# Swapping side chains on a minibinder for a VOC domain-containing protein

The target is a VOC domain-containing protein: MASLLSRPPQRLHHHAYVVKDQEANRHFFEDILGIPLAATWCEQHFNTWVNRDVAFCHTFYSLGDGGALAFFSFADDEVYRKTQAEKPAEIGAFDHVAFKVDDATYDELVARLKQAGEPVRETDHGYCRSMYCTSPDGLVVEFTVDPPDAARIEAIRRADAHAELARWMAGDHRTNNDLRAHTA

The starting minibinder: GLTKAEKLAEAAAAYKKATGNYQDGAFDWKYGVENPGKVSEERTQELLDALKQARADHIQAYDNFLEARK

Structure prediction before any mutation:
């Protein structure tokens, strides 16, 4: 059987999302959420979608583990529109980025969003709590606090990960989420 | 009428309201698709239609805000 990598990737280096306006995005992530702008890269490359040189900008916002959330913007409106074409509205209900935070940071983020008048939706799953906010460009951002027994749950799920995947692939879609069941 | 600052504040408020409507629309439609015993198929389709409109409104409100900022 093929072996796993000798050393796993160390951490997520960055995630990327296309934005229309870099300053509106900076205000949301840095001024409101308090996540610092760490880099602004400006580049220009020939772009075959429009058959001309296109300038683009990459901004990076630092996370606590050294990773970043990164954003592309284009000086070319046609390129921007092409990146937005055919994105179904349904994606906004599922696709999102989620960050682990502690309870104190969670409360601070909620307070910051409310003070800024930004919509926030909180969900208490019983096994963890999450809050969701939406960037100017429609990126859904989740901040979640892990449950106290997260390590136990992770160990159990790691042990049965392949068996549960094989079960799913065989058409047996029964739930296995009882490890995270609520208690009163 | 309104000053430039007042127009910008109005556009910002409209954008934030549209953002909330889009956020709620996404959660409501997802709840419908995940809970067919509690939300009828017809209602779930209404929620999808509302989500599509809320996304379009959010995009337009953001564009209006960026225009007002100029």
């Amino acid at each position: 059987m093929a072996s796993l990598l000798s050393r796993p990737p160390q951490r997520l280096h960055h995630h990327a999302y296309v934005v229309k306006d870099q300053e509106a995005n900076r205000h949301f992530f840095e001024d409101i959420l308090g996540i610092p702008l760490a880099a602004t890269w400006c580049e220009q490359h020939f772009n075959t979608w429009v058959n001309r040189d296109v300038a683009f900008c990459h901004t990076f916002y630092s996370l606590g583990d050294g990773g970043a959330l990164a954003f592309f913007s284009f000086a070319d409106d046609e390129v921007y529109r092409k990146t937005q074409a055919e994105k179904p509205a349904e994606i906004g209900a599922f696709d999102h980025v989620a960050f682990k935070v502690d309870d104190a940071t969670y409360d601070e983020l909620v307070a910051r969003l409310k003070q800024a008048g930004e919509p926030v939706r909180e969900t208490d799953h019983g096994y963890c709590r999450s809050m969701y906010c939406t960037s100017p460009d429609g990126l859904v951002v989740e901040f979640t606090v892990d449950p106290p027994d997260a390590a136990r749950i992770e160990a159990i799920r790691r042990a049965d990960a392949h068996a549960e995947l094989a079960r799913w692939m065989a058409g047996d879609h029964r739930t296995n989420n009882d490890l995270r069941a609520h208690t009163a | 009428g309104l000053t430039k600052a007042e127009k910008l504040a109005e556009a910002a408020a409209a954008y934030k309201k549209a953002t909330g409507n889009y956020q709620d629309g996404a959660f409501d439609w997802k709840y419908g698709v995940e809970n067919p015993g509690k939300v009828s198929e017809e209602r779930t389709q209404e929620l999808l239609d509302a989500l599509k409109q809320a996304r379009a409104d959010h995009i337009q409100a953001y564009d209006n805000f960026l225009e007002a900022r100029k």

All structures here, and all verdicts on whether a swap helps, hurts or preserves binding, are computed rather than measured.

Candidate 1. With Q23Y and L66Y in the binder, predicted binding to the target drops sharply. In the starting design, Q23 hydrogen bonds to the backbone of target Y132, and L66 rests against target K20 and D21. The variant cannot be placed reliably on the target, so there are no new contacts to explain the loss. The starting design remains the running best.

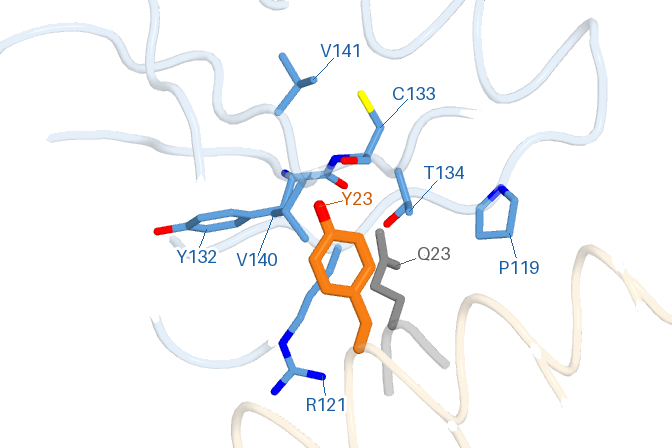
Binder swap Q23Y, with the old side chain in gray, the new one in orange, and target residues including P119, R121 and Y132 in blue. Here and below, any dashes link polar atoms that lie close in one sampled model; a bond that most other predictions lack is treated as absent in the text.

Candidate 2. All told, the K30L, K52Q and R55K variant is predicted to bind more weakly. L30 keeps the lysine's contacts with target A93 and F94, and position 52 still only grazes target A89 and E90. K55 preserves the hydrogen bond to the backbone of target K87 but no longer lies against that residue. Arginine's broad, flat tip may fit this loop better, though the other swaps could also contribute. None is kept.

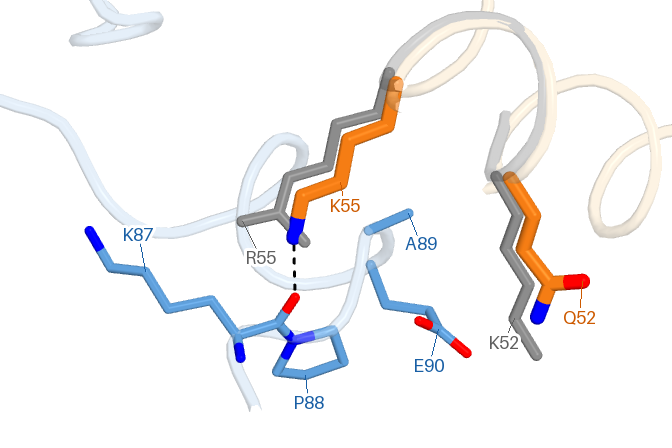
Binder swaps R55K and K52Q beside target K87, P88, A89 and E90.

Candidate 3. Binding-wise, the D24Q, V33I and Y62W variant is predicted to be badly impaired. Beforehand, D24 forms a salt bridge with target R121, V33 brushes target F94, and Y62 sits against target A24, P136 and D137. Removing the charge or enlarging the ring could be costly, but with no dependable model of the new complex, both ideas are guesses. The starting design stays.

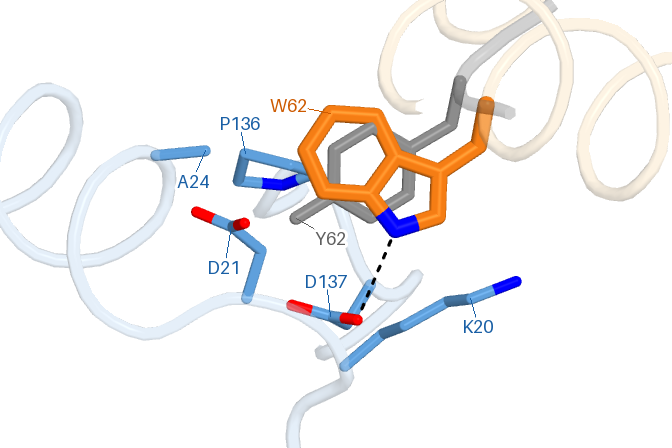
Binder swap Y62W among target K20, D21, A24, P136 and D137.

Candidate 4. Relative to the running best, Q23M with E41D is expected to bind better. In the binder's first helix, position 23 trades its hydrogen bond to the backbone of target Y132 for packing across target P119, V120, R121, Y132, C133 and T134. Methionine is flexible and nonpolar, which plausibly lets it settle along this surface, made mostly of strands. Position 41 has no lasting contact before or after, so Q23M is the likelier cause, although it is not tested alone. Both swaps carry forward.

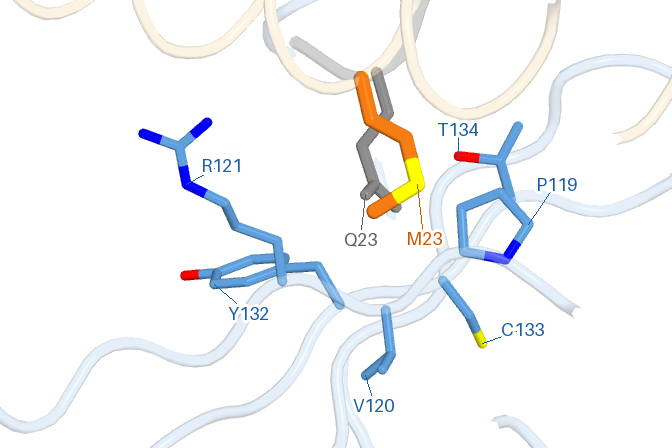
Binder swap Q23M with target P119 through R121 and Y132 through T134.

Candidate 5. Combining A26M, W29Y and K52Y renders the binder more potent in its predicted binding. Where A26 meets only target A93, M26 also reaches G92 and V140. Y29 holds on to target E90 but gives up the tryptophan's contacts with A93 and F94. In the second helix, Y52 replaces a barely engaged lysine, lying against target P88, A89 and E90 and hydrogen bonding to E90 and the A89 backbone. Elsewhere, binder V33 gains target F94, while binder M23 loses target T134. The added reach at 26 and 52 may outweigh the losses, and all three swaps join the running best.

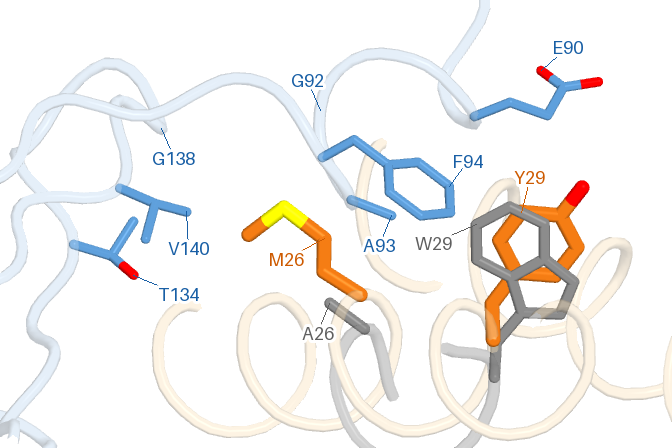
Binder swaps W29Y and A26M near target E90, G92, A93, F94 and V140.

Candidate 6. Predicted affinity after F27L, L51F and D63E is greatly reduced. L27 still touches target R121 but loses target Y132, and E63, despite keeping the negative charge, gives up the salt bridge to target K20. F51 adds target A93 to its contact with A89, and binder Y22 picks up target T134 and G138, while M26 and Y52 shed some packing. The new contacts apparently cannot make up for the lost ones, and the swaps are dropped.

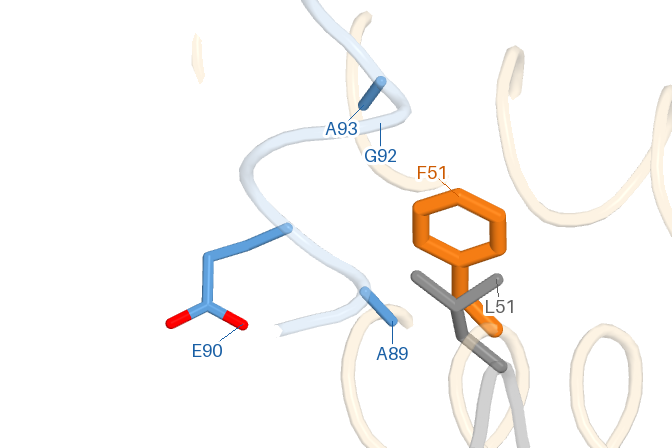
Binder swap L51F beside target A89, E90, G92 and A93.

Candidate 7. With F27W and K38E, modelled binding holds roughly steady. The larger ring keeps target R121 and Y132 and extends to V140, while binder M23 exchanges target R121 for T134. Position 38, in the binder's loop, makes no sustained contact either way. This looks like packing redistributed for little net gain, and the running best is unchanged.

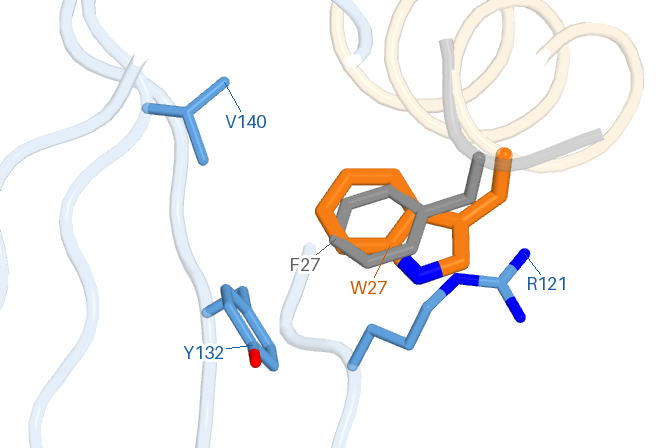
Binder swap F27W with target R121, Y132 and V140.

Candidate 8. All told, the Y52F and R55S variant binds more weakly in the prediction. Without its hydroxyl, the ring at 52 still meets target A89 and E90 but loses its hydrogen bonds and its contact with target P88. The short serine no longer bonds to the backbone of target K87 and hardly reaches A89. Both swaps remove polar links to the same stretch of target, a plausible reason for the decline. Neither is retained.

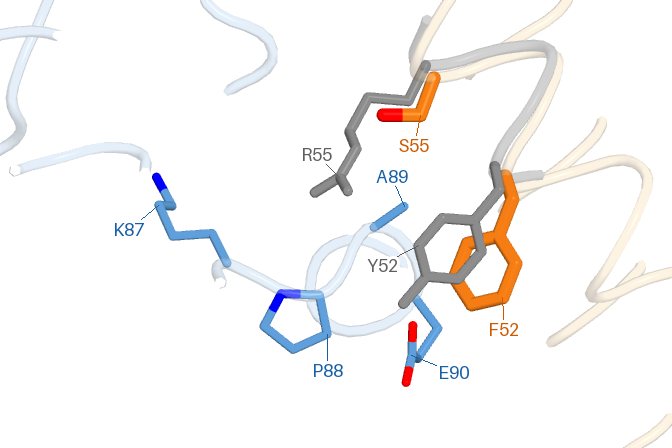
Binder swaps Y52F and R55S alongside target K87 through E90.

Candidate 9. Binding-wise, the K16R and L66F variant is computed to be impaired. R16 lies against target G117 and E118 but lacks the lysine's hydrogen bond to the backbone of target A116. F66 keeps target D21 and loses K20, while nearby binder Y62 shifts its contacts from target A24 toward K20 and D21. The bulkier ring may unsettle this end of the interface, but the two swaps cannot be separated here. Both are set aside.

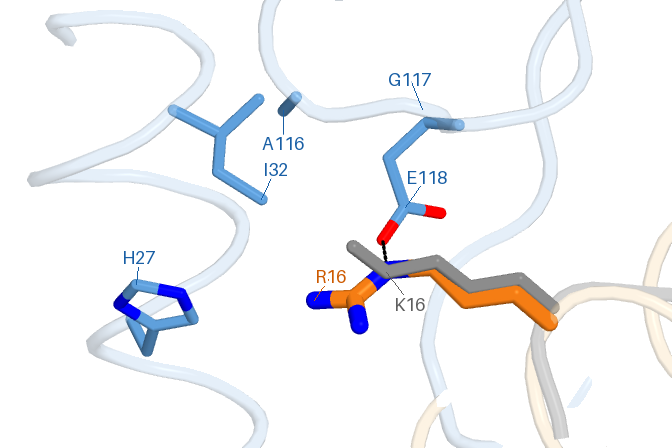
Binder swap K16R near target A116, G117 and E118.

Candidate 10. Relative to the running best, F27Q, Y29K and R55F together are expected to bind far worse. They remove the ring that meets target R121 and Y132, the ring against target E90, and the hydrogen bond donor for the backbone of target K87. Any of these could matter, but no trustworthy bound arrangement emerges to show which. The running best stands.

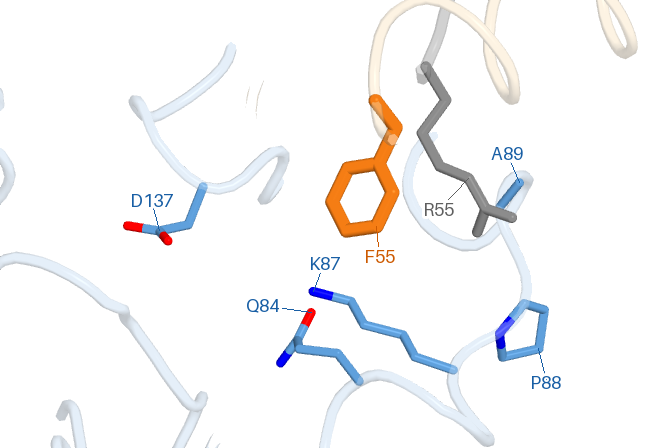
Binder swap R55F with target Q84, K87, P88, A89 and D137.

Candidate 11. Pairing E34L with Y52F renders the binder much less potent at binding, as modelled. L34 settles against target F94, which the glutamate only skims. F52, however, keeps just its packing with target A89 and forms none of the tyrosine's hydrogen bonds, and binder M26 loses target G92. Another decline involving Y52F suggests that the hydroxyl matters, although it is never removed on its own. Neither swap carries forward.

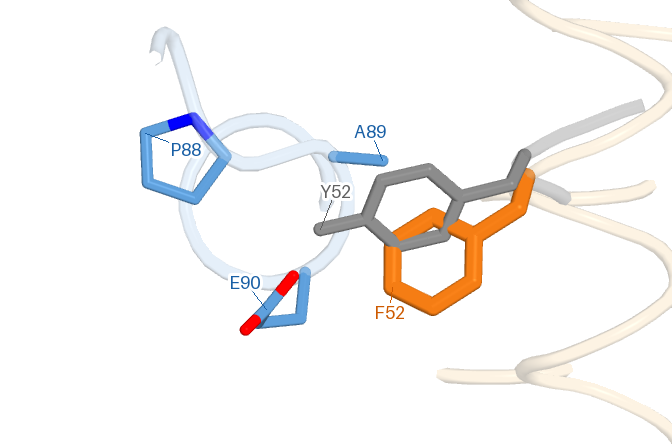
Binder swap Y52F beside target P88, A89 and E90.

Candidate 12. Predicted affinity after Y15L and F27W is improved. L15 lets go of target P136, which binder H58 now contacts, and W27 covers target R121 and Y132 as the phenylalanine does. Binder Y62 gains target K20, while M23 gains target T134 and loses V120 and R121. Since F27W makes little difference alongside K38E, the benefit may come from the smaller residue at 15 letting its neighbors resettle, or from the pairing itself. The contacts leave that open. Both swaps enter the running best.

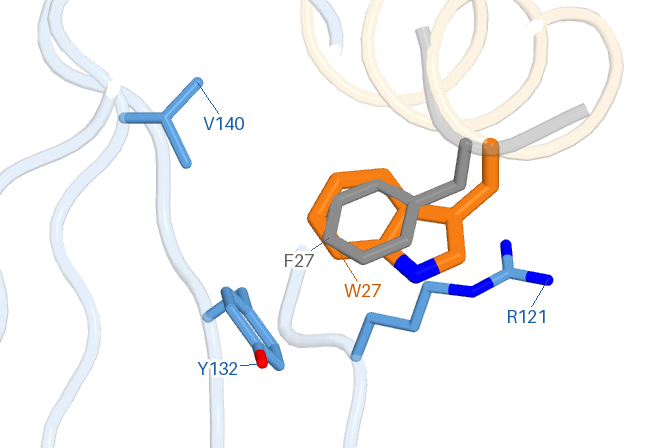
Binder swap F27W shown against target R121, Y132 and V140.

Candidate 13. With D24W and L66V, computed binding falls steeply. W24 still touches target R121, but a neutral ring cannot reproduce the aspartate's salt bridge. V66 retains the leucine's contacts with target K20 and D21. Among other shifts, binder T19 loses target P119, and binder H58 switches from packing against target P136 to bonding with its backbone. The missing charge pair is the leading suspect, consistent with the poor showing of the D24Q combination. The swaps are discarded.

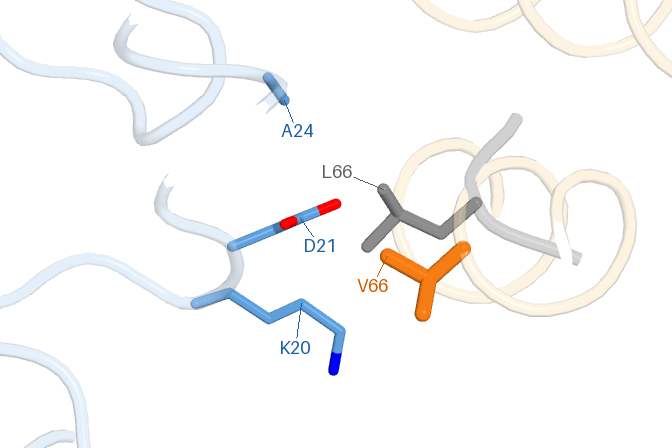
Binder swap L66V near target K20, D21 and A24.

Candidate 14. All told, the K16E, Y52H and D63L variant is predicted to bind far more weakly. E16 loses the hydrogen bond to the backbone of target A116 and puts a negative charge near target E118. L63 cannot form the salt bridge with target K20. H52 still bonds to target E90 but loses P88 and the bond to the A89 backbone. Charge repulsion and missing polar links probably add up, and none of the swaps is adopted.

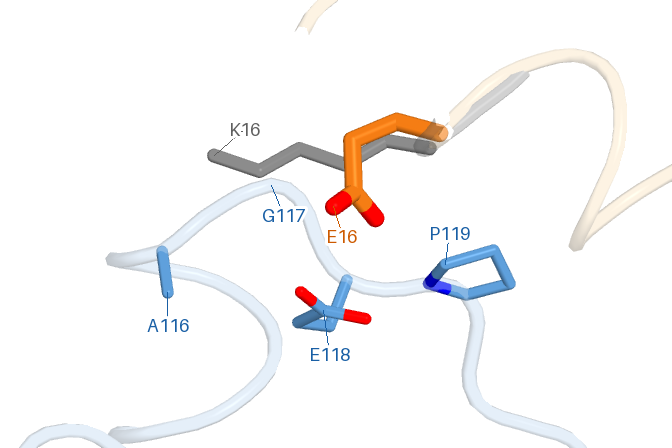
Binder swap K16E beside target A116, G117, E118 and P119.

Candidate 15. Binding-wise, the K16R and Y62F variant is essentially unchanged in the prediction. R16 again rests on target G117 and E118 without bonding to A116. F62 stays against target A24, P136 and D137, while losing K20 and the hydrogen bonds to D137 and the D21 backbone. These bonds appear dispensable in this pairing, which also casts suspicion on L66F in candidate 9. The running best keeps K16 and Y62.

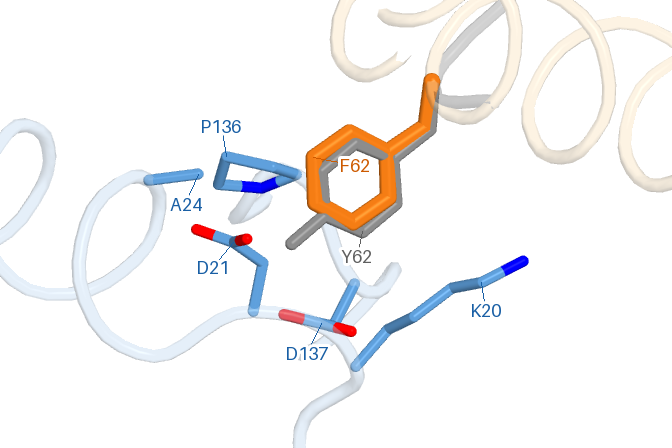
Binder swap Y62F among target K20, D21, A24, P136 and D137.

The overall best is candidate 12, which carries Y15L, Q23M, A26M, F27W, W29Y, E41D and K52Y. It is predicted to bind far better than the starting design, and its interface is modelled with confidence.

Its sequence: GLTKAEKLAEAAAALKKATGNYMDGMWDYKYGVENPGKVSDERTQELLDALYQARADHIQAYDNFLEARK

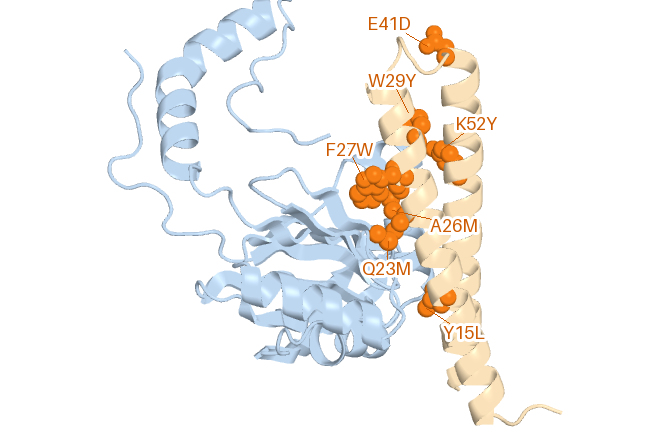
The whole final complex, with the target in pale blue, the binder in pale orange, and side chains that differ from the start as orange spheres.

So what does this target want? Along the binder's first helix, the predictions favor nonpolar side chains with reach: methionine at 23 against target P119 and Y132 through T134, and methionine at 26 against target G92, A93 and V140. Position 27 appears to need an aromatic ring, phenylalanine or tryptophan, over target R121 and Y132. On the second helix, they favor tyrosine at 52 and arginine at 55, which combine packing with hydrogen bonds along target K87 through E90. At binder position 62, either tyrosine or phenylalanine seems to suit the patch around target P136.

Around that packing, the predictions favor complementary charges: binder D24 opposite target R121, binder D63 opposite target K20, and a positive residue at 16 near target E118. Binder R69 also pairs with target D21, though it is never varied. The changes to avoid, each seen only in combination with others, are breaking the aspartate salt bridges, placing an acid at 16, removing the ring at 27 or the hydroxyl at 52, replacing R55, and putting an aromatic residue at 66.